User: The target is an HTH merR-type domain-containing protein from Eubacteriales: MNREEIILRYQLSEDLLDAYLALGFQENNREDLELWMTLKQIGFDQNEMKTYMLLSKQAERTQGCRLKMLQKQRVKLLDEIHRGQACLDKVDYLKHMLQKERQLG

The starting nanobody, numbered sequentially: QVQLQESGGGLVQAGGSLRLSCAVSGSGGFFLFRDWYRQAPGKQRELVASLIVEDFIEYADSVKGRFTITRDNAKNTVYLQMNSLKPEDTAVYYCHAQQYDPDSGGKSTDYWGQGTQVTVSS

Backbone model:
Amino acid sequence: MNREEIILRYQLSEDLLDAYLALGFQENNREDLELWMTLKQIGFDQNEMKTYMLLSKQAERTQGCRLKMLQKQRVKLLDEIHRGQACLDKVDYLKHMLQKERQLG
Amino acid sequence: QVQLQESGGGLVQAGGSLRLSCAVSGSGGFFLFRDWYRQAPGKQRELVASLIVEDFIEYADSVKGRFTITRDNAKNTVYLQMNSLKPEDTAVYYCHAQQYDPDSGGKSTDYWGQGTQVTVSS
Repeated sequence: MNREEIILRYQLSEDLLDAYLALGFQENNREDLELWMTLKQIGFDQNEMKTYMLLSKQAERTQGCRLKMLQKQRVKLLDEIHRGQACLDKVDYLKHMLQKERQLG
Repeated sequence: QVQLQESGGGLVQAGGSLRLSCAVSGSGGFFLFRDWYRQAPGKQRELVASLIVEDFIEYADSVKGRFTITRDNAKNTVYLQMNSLKPEDTAVYYCHAQQYDPDSGGKSTDYWGQGTQVTVSS
């Protein structure tokens, strides 16, 4: 897969692909590319992505470190879900009030 | 060539403190691990403290709260501050580093110092 095909398939910016390659990872390693993109999709910043990839090179020594990174991100995502639910409640309230307005008209 | 040089070992009474140093020469490369190990007589070498990708610090349970690993990047040096020393901390202490080279296809190379003796008397 060439550079342009990788960018299109994984929806990578050129900067993100360049960062991946600068760490010594290969363009033809599908598992590493999929991990790189998964880390972006779950909301890691570029430094967190680089750190996680480097830790994965020494998988047996770094399981604890990688788990801590993922648990921290899990907490952040749960907080985002809670905030989204609160916003959805406000939307539902405004929809209810609008539906009442239409019934009185 | 990366070379590691330990210093700071010696004889100390129980409850005392020592600071070990590990200077790196021959390269300013990137390290996945910068570690302290120790080996007591008749025992296997064990990991004591680890600085992992400059971001994570891990300690053996037996030294948590008493030992602190730190670094000085300007001096290319890693330290192990050992407080509240006990006779069971007596060992040869080794520094270890694993260098990662992204330009050589991501190769990792391990380097070891020659060790420094720490003796804790009761």

Model: All structures and binding effects here are predictions, not measurements, and may be mistaken.

User: Does S50P+Y100M in the nanobody sacrifice binding strength?

Model: Yes, predicted strength falls sharply. S50 hydrogen-bonds to target R61, while Y100 bonds to the target's L23 backbone and rests against L54 and K57. The variant cannot be placed reliably, and neither change can be blamed alone.

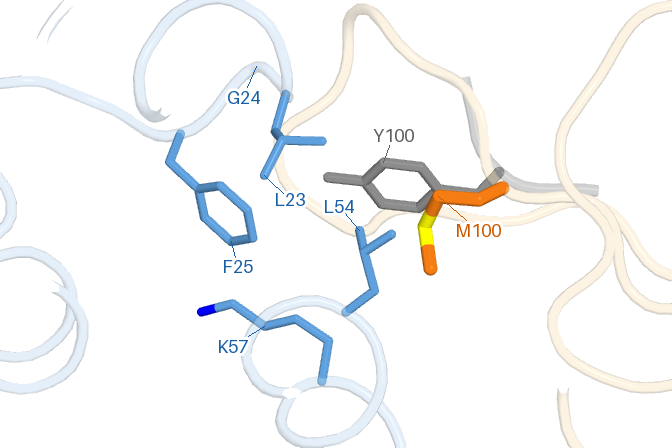
Y100M near target L23, G24, F25, L54 and K57, with the old side chain gray, the new one orange and target residues blue. Dashes in these pictures mark polar contacts in a single prediction; the text follows the consensus of the predictions, so the two can differ.

User: Real talk, is F56N bad news for binding?

Model: Yes, predicted binding suffers. In CDR2, F56 covers target L55, C65 and M69, whereas asparagine reaches only C65. A small polar group probably suits this greasy patch poorly.

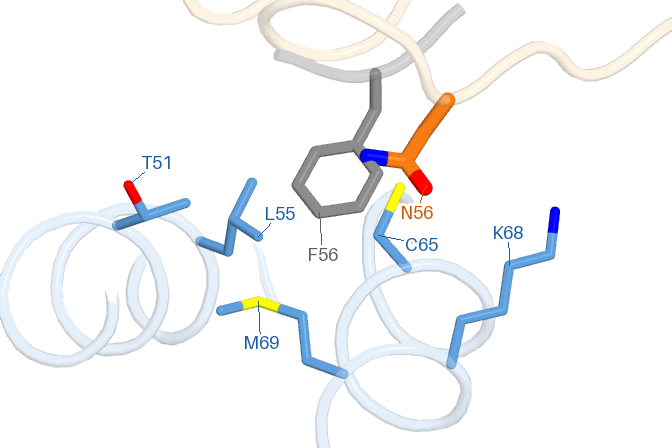
F56N beside target T51, L55, C65, K68 and M69.

User: True or false: compared with the parent sequence, F30V+F56H changes binding very little.

Model: False; modelled binding deteriorates. V30 only grazes target L54, where F30 sits snugly, and H56 keeps target C65 but loses L55 and M69. Binder V53 gains contact with target T51, apparently too little compensation.

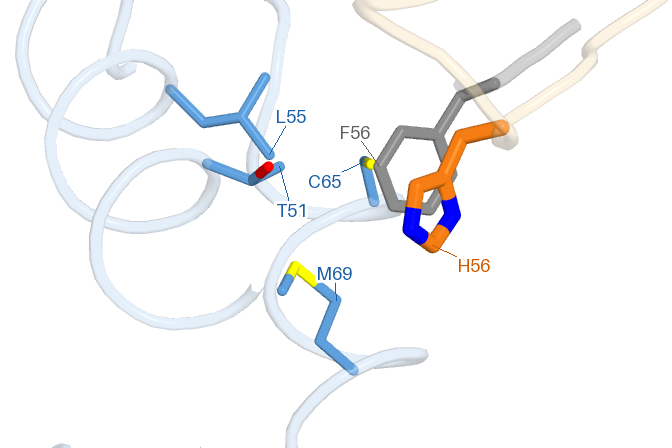
F56H with target T51, L55, C65 and M69.

User: Does F33Q cost binding strength?

Model: Yes, the predicted cost is large. F33 in CDR1 lies against target Q58, R61 and T62, and with glutamine no dependable binding arrangement emerges. Although those neighbors are polar, their carbon portions probably favor a flat ring.

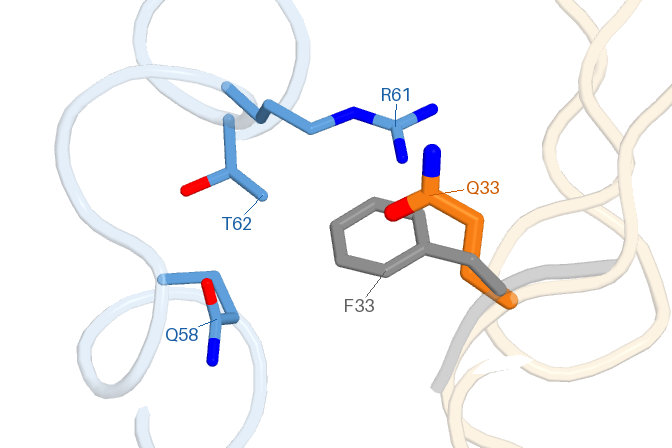
F33Q overlaid on the parent's pose, with target Q58, R61 and T62.

User: Is S50W+G105N bad news for binding?

Model: Yes, computed binding suffers badly. S50 bonds to target R61 and G105 skims target G24, but the variant's placement is uncertain. Tryptophan may crowd R61, or asparagine may disturb CDR3.

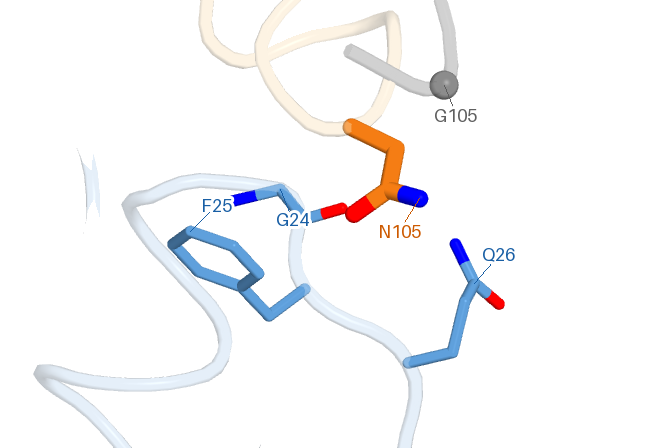
G105N near target G24, F25 and Q26.

User: True or false: F33L+G106R makes little difference to binding.

Model: False; predicted binding deteriorates steeply, leaving no trustworthy pose. The ring against target Q58, R61 and T62 disappears again, and a positive charge replaces a glycine beside target K57. Either could contribute.

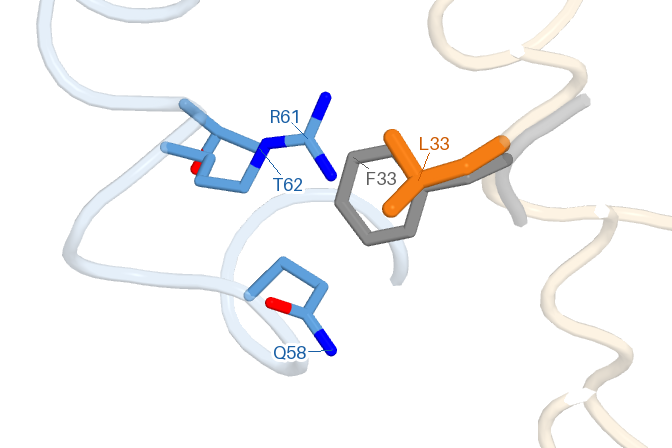
F33L with target Q58, R61 and T62.

User: Does L32W+S108R sacrifice strength?

Model: Yes, a great deal is predicted to go. L32 leans on target L54 and S108 brushes target Q58. Both replacements are bulkier and might not fit, but the variant's contacts are too uncertain to tell.

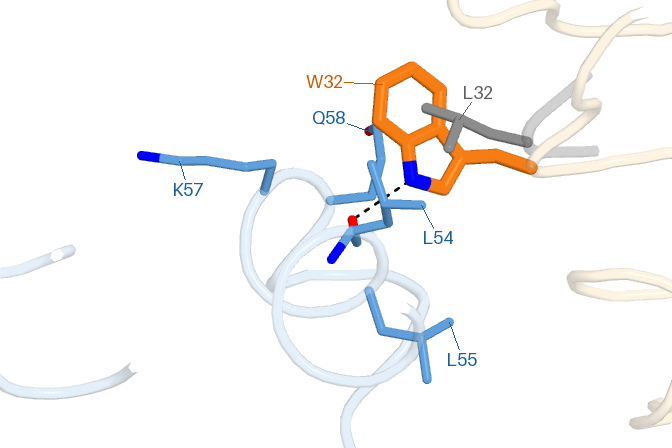
L32W beside target L54, L55, K57 and Q58.

User: Real talk, is F56L+Y100R bad news?

Model: Yes, modelled binding suffers. L56 retains target C65 but gives up L55 and M69, and binder I52 loses C65. R100 keeps the bond to the target's L23 backbone while trading L54 and K57 for F25. The losses at 56 echo earlier rounds, though this pair doesn't separate the changes.

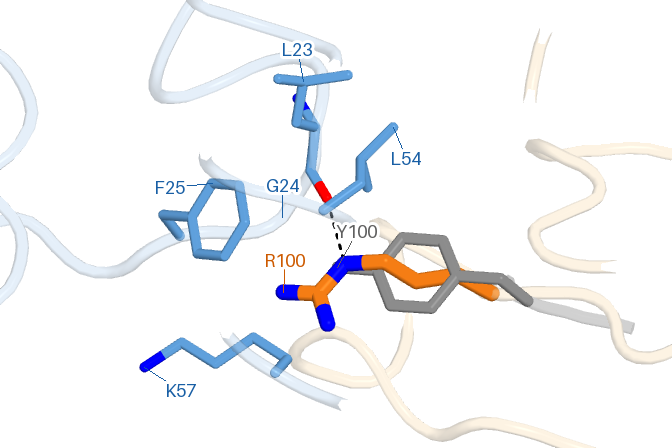
Y100R with target L23, G24, F25, L54 and K57.

User: True or false: against the parent sequence, S50T+S108V changes binding very little.

Model: True, according to the prediction. Threonine retains a hydroxyl and the hydrogen bond to target R61, while V108, like serine, only skims target Q58. The starting nanobody remains the parent sequence.

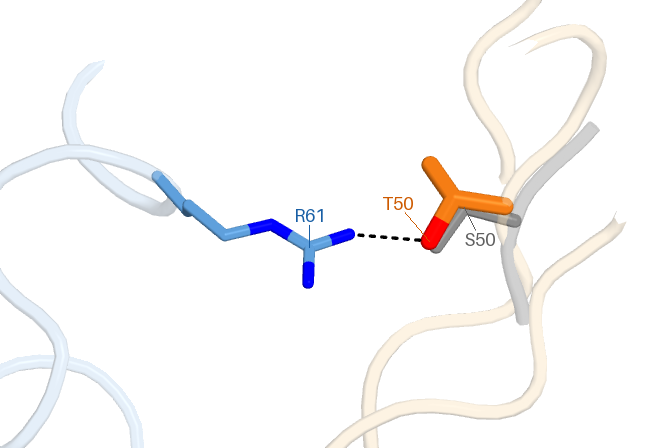
S50T beside target R61.

User: Does L32I+Q98L sacrifice binding strength?

Model: No, predicted strength improves, and this becomes the parent sequence. Binder residue 32 shifts from target L54 to Q58, and in CDR3, L98 replaces a hydrogen bond to Q58 with packing. Binder F56 loses target L55. Nonpolar contact around Q58 may be worth more than a bond that competes with water, though neither change is isolated.

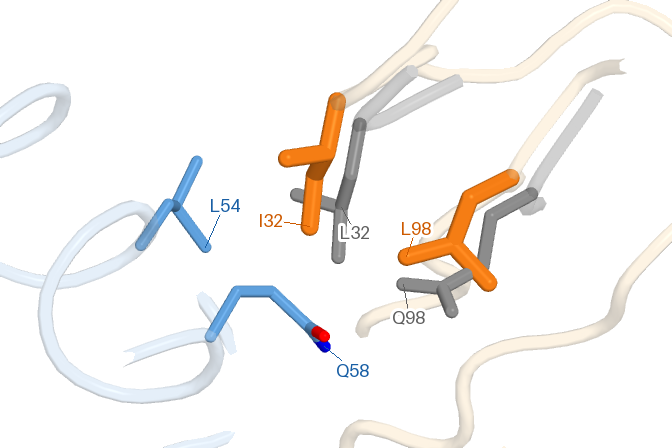
L32I+Q98L with target L54 and Q58.

User: Is Y100R by itself bad news for binding?

Model: No, good news: predicted binding rises, and R100 joins the parent sequence. Arginine preserves the bond to the target's L23 backbone and lies against F25 instead of L23 and L54. Binder F30 now meets target L23, and binder I32 meets target L54, so CDR1 seems to cover what tyrosine vacates. This suggests F56L was the liability earlier, albeit in a different background.

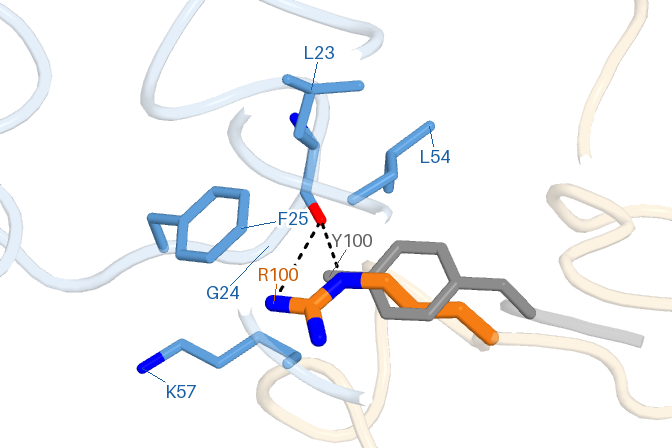
Y100R among target L23, G24, F25, L54 and K57.

User: True or false: F33W changes binding very little.

Model: False; computed binding deteriorates. Tryptophan holds on to target Q58 and R61 but loses T62. The site appears to favor phenylalanine's particular size and shape.

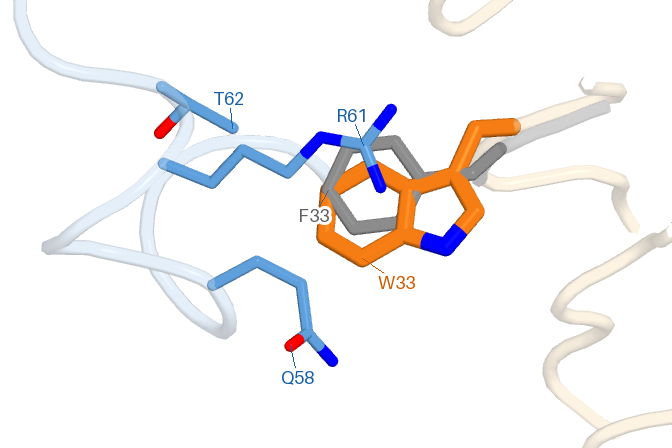
F33W against target Q58, R61 and T62.

User: Does D35G+S108R give up strength?

Model: Yes, predicted strength plunges, with no convincing pose. Glycine removes the CDR1 salt bridge to target R61, and arginine adds positive charge where serine brushes target Q58, near K57 and R61. Both are plausibly unfavorable.

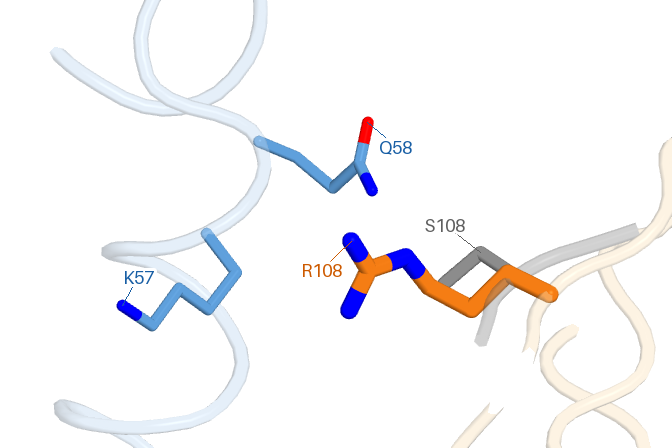
S108R overlaid on the parent's pose, with target K57 and Q58.

User: Real talk, is S50D+R100Y bad news?

Model: Yes, modelled binding suffers severely, and the complex becomes uncertain. Reverting R100 removes the arginine against target F25, but merely restores the previous parent sequence, which docks well. That points to S50D: despite the positive target R61 nearby, aspartate may fit poorly in the hydroxyl's place or repel binder D35.

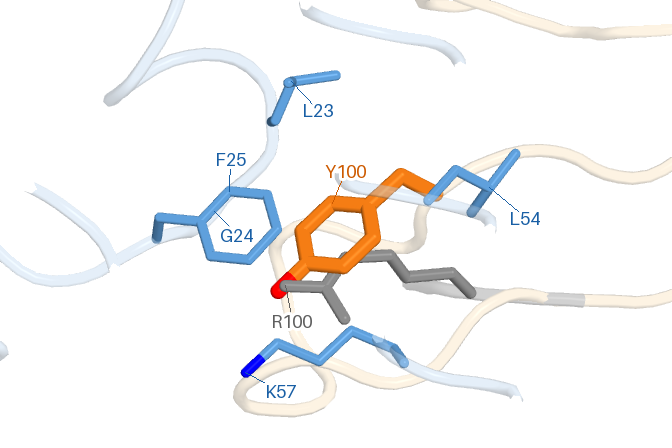
R100Y with target L23, G24, F25, L54 and K57.

User: True or false: P102D leaves binding much as it is.

Model: False; predicted binding deteriorates greatly. P102 in CDR3 rests on target L23, whereas aspartate finds no lasting contact, and binder I32 loses target L54. Proline probably supplies both a nonpolar surface and a useful loop shape.

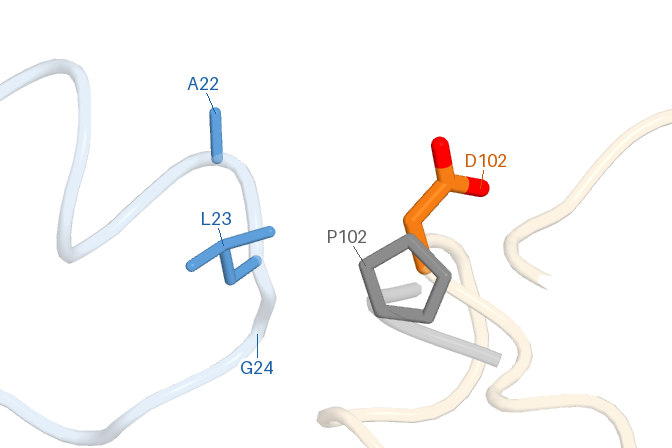
P102D near target A22, L23 and G24.

User: Does F30N+R100E sacrifice binding strength?

Model: Yes, heavily, in the prediction. N30 loses target L23. E100 abandons the target's L23 backbone and F25 for L54 and a salt bridge with K57. New hydrogen bonds also link the binder's G106 backbone to target K57 and binder S108 to target Q58. These polar gains apparently cannot replace the hold around L23.

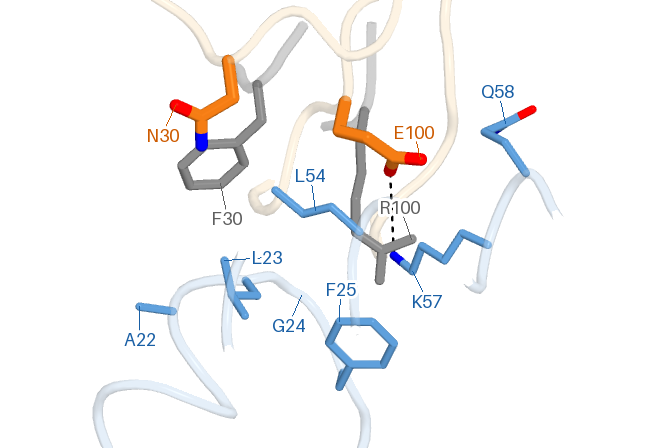
F30N+R100E with target A22, L23, G24, F25, L54, K57 and Q58.

User: Is G105L bad news for binding?

Model: Yes, expected binding drops sharply. G105 only grazes target G24 and Q26, and leucine makes no stable contact. Binder R100 moves from target F25 to L54, while binder F30 and I32 lose target L23 and L54, respectively. Glycine may permit a CDR3 shape that the surrounding contacts depend on.

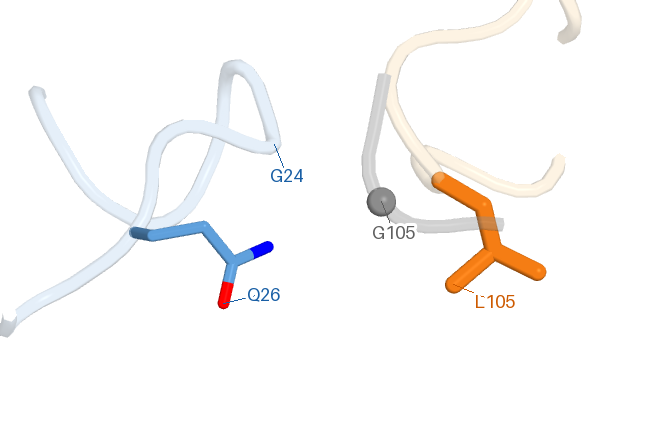
G105L near target G24 and Q26.

User: True or false: L98F+G105P changes binding very little.

Model: False; predicted binding is far weaker, with no reliable placement. Phenylalanine may be too bulky where L98 meets target Q58, or proline may distort the loop beside target G24 and Q26.

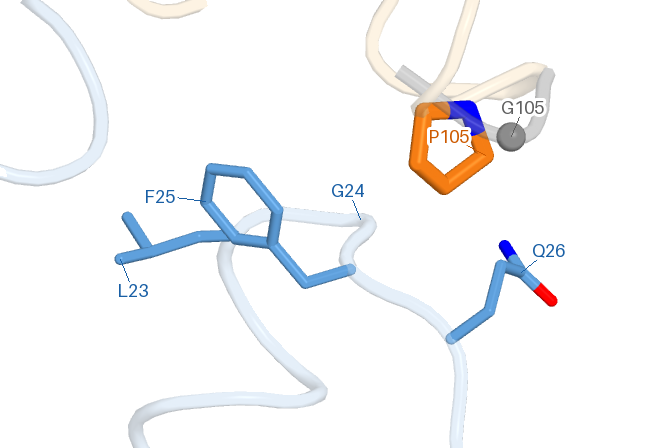
G105P overlaid on the parent's pose, with target L23, G24, F25 and Q26.

User: Does F30I+S108Q sacrifice strength?

Model: No, computed strength improves, and both changes are kept. I30 spans target L23 and L54, where F30 reaches only L23. Q108 lightly touches target K57 as well as Q58. Binder D55 regains a hydrogen bond to target T51, while binder I32 loses Q58. Isoleucine may fit better between the leucines, but the credit cannot be divided.

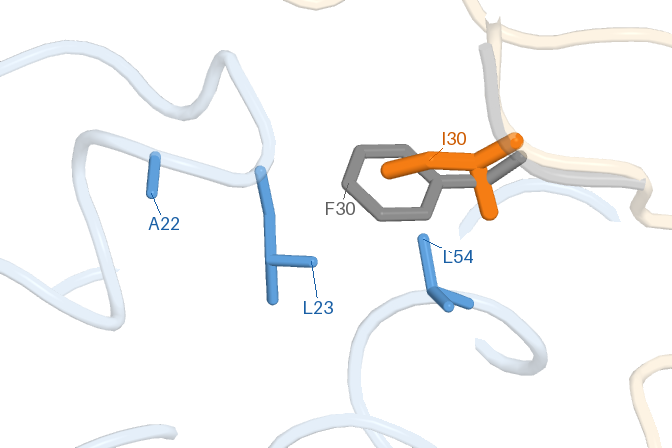
F30I beside target A22, L23 and L54.

User: Which design comes out best?

Model: The one carrying F30I+L32I+Q98L+Y100R+S108Q, predicted to bind far better than the start, with a confidently modelled interface: QVQLQESGGGLVQAGGSLRLSCAVSGSGGIFIFRDWYRQAPGKQRELVASLIVEDFIEYADSVKGRFTITRDNAKNTVYLQMNSLKPEDTAVYYCHALQRDPDSGGKQTDYWGQGTQVTVSS

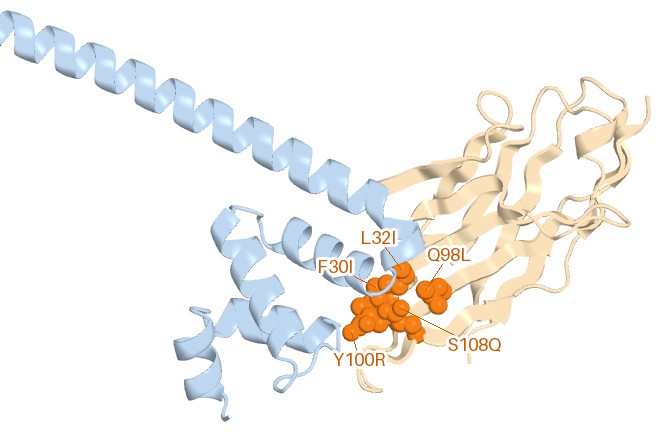
The final complex, with the target pale blue, the binder pale orange and side chains that differ from the start as orange spheres.

User: What does this target want from a binder?

Model: The predictions favor closely fitted nonpolar side chains: binder I30, I32 and V53 across target L23, L54 and L55, binder P102 on L23, and binder L98 on Q58. Phenylalanine fares best at binder 33, against target Q58, R61 and T62, and at binder 56, against target C65, K68 and M69, with binder I52 also on C65.

For polar contacts, they favor binder D35 and a small hydroxyl at 50, serine or threonine, facing target R61. Binder D55 bonds to target T51, and binder R100 bonds to the target's L23 and G24 backbone while lying against F25.

The predictions argue against replacing either phenylalanine, P102 or G105, and against aspartate at 50. Tryptophan at 32 or 50, arginine at 108 and loss of D35 also look risky, though they appear only in paired changes. Extra polar contacts seem a poor trade for the fit around target L23.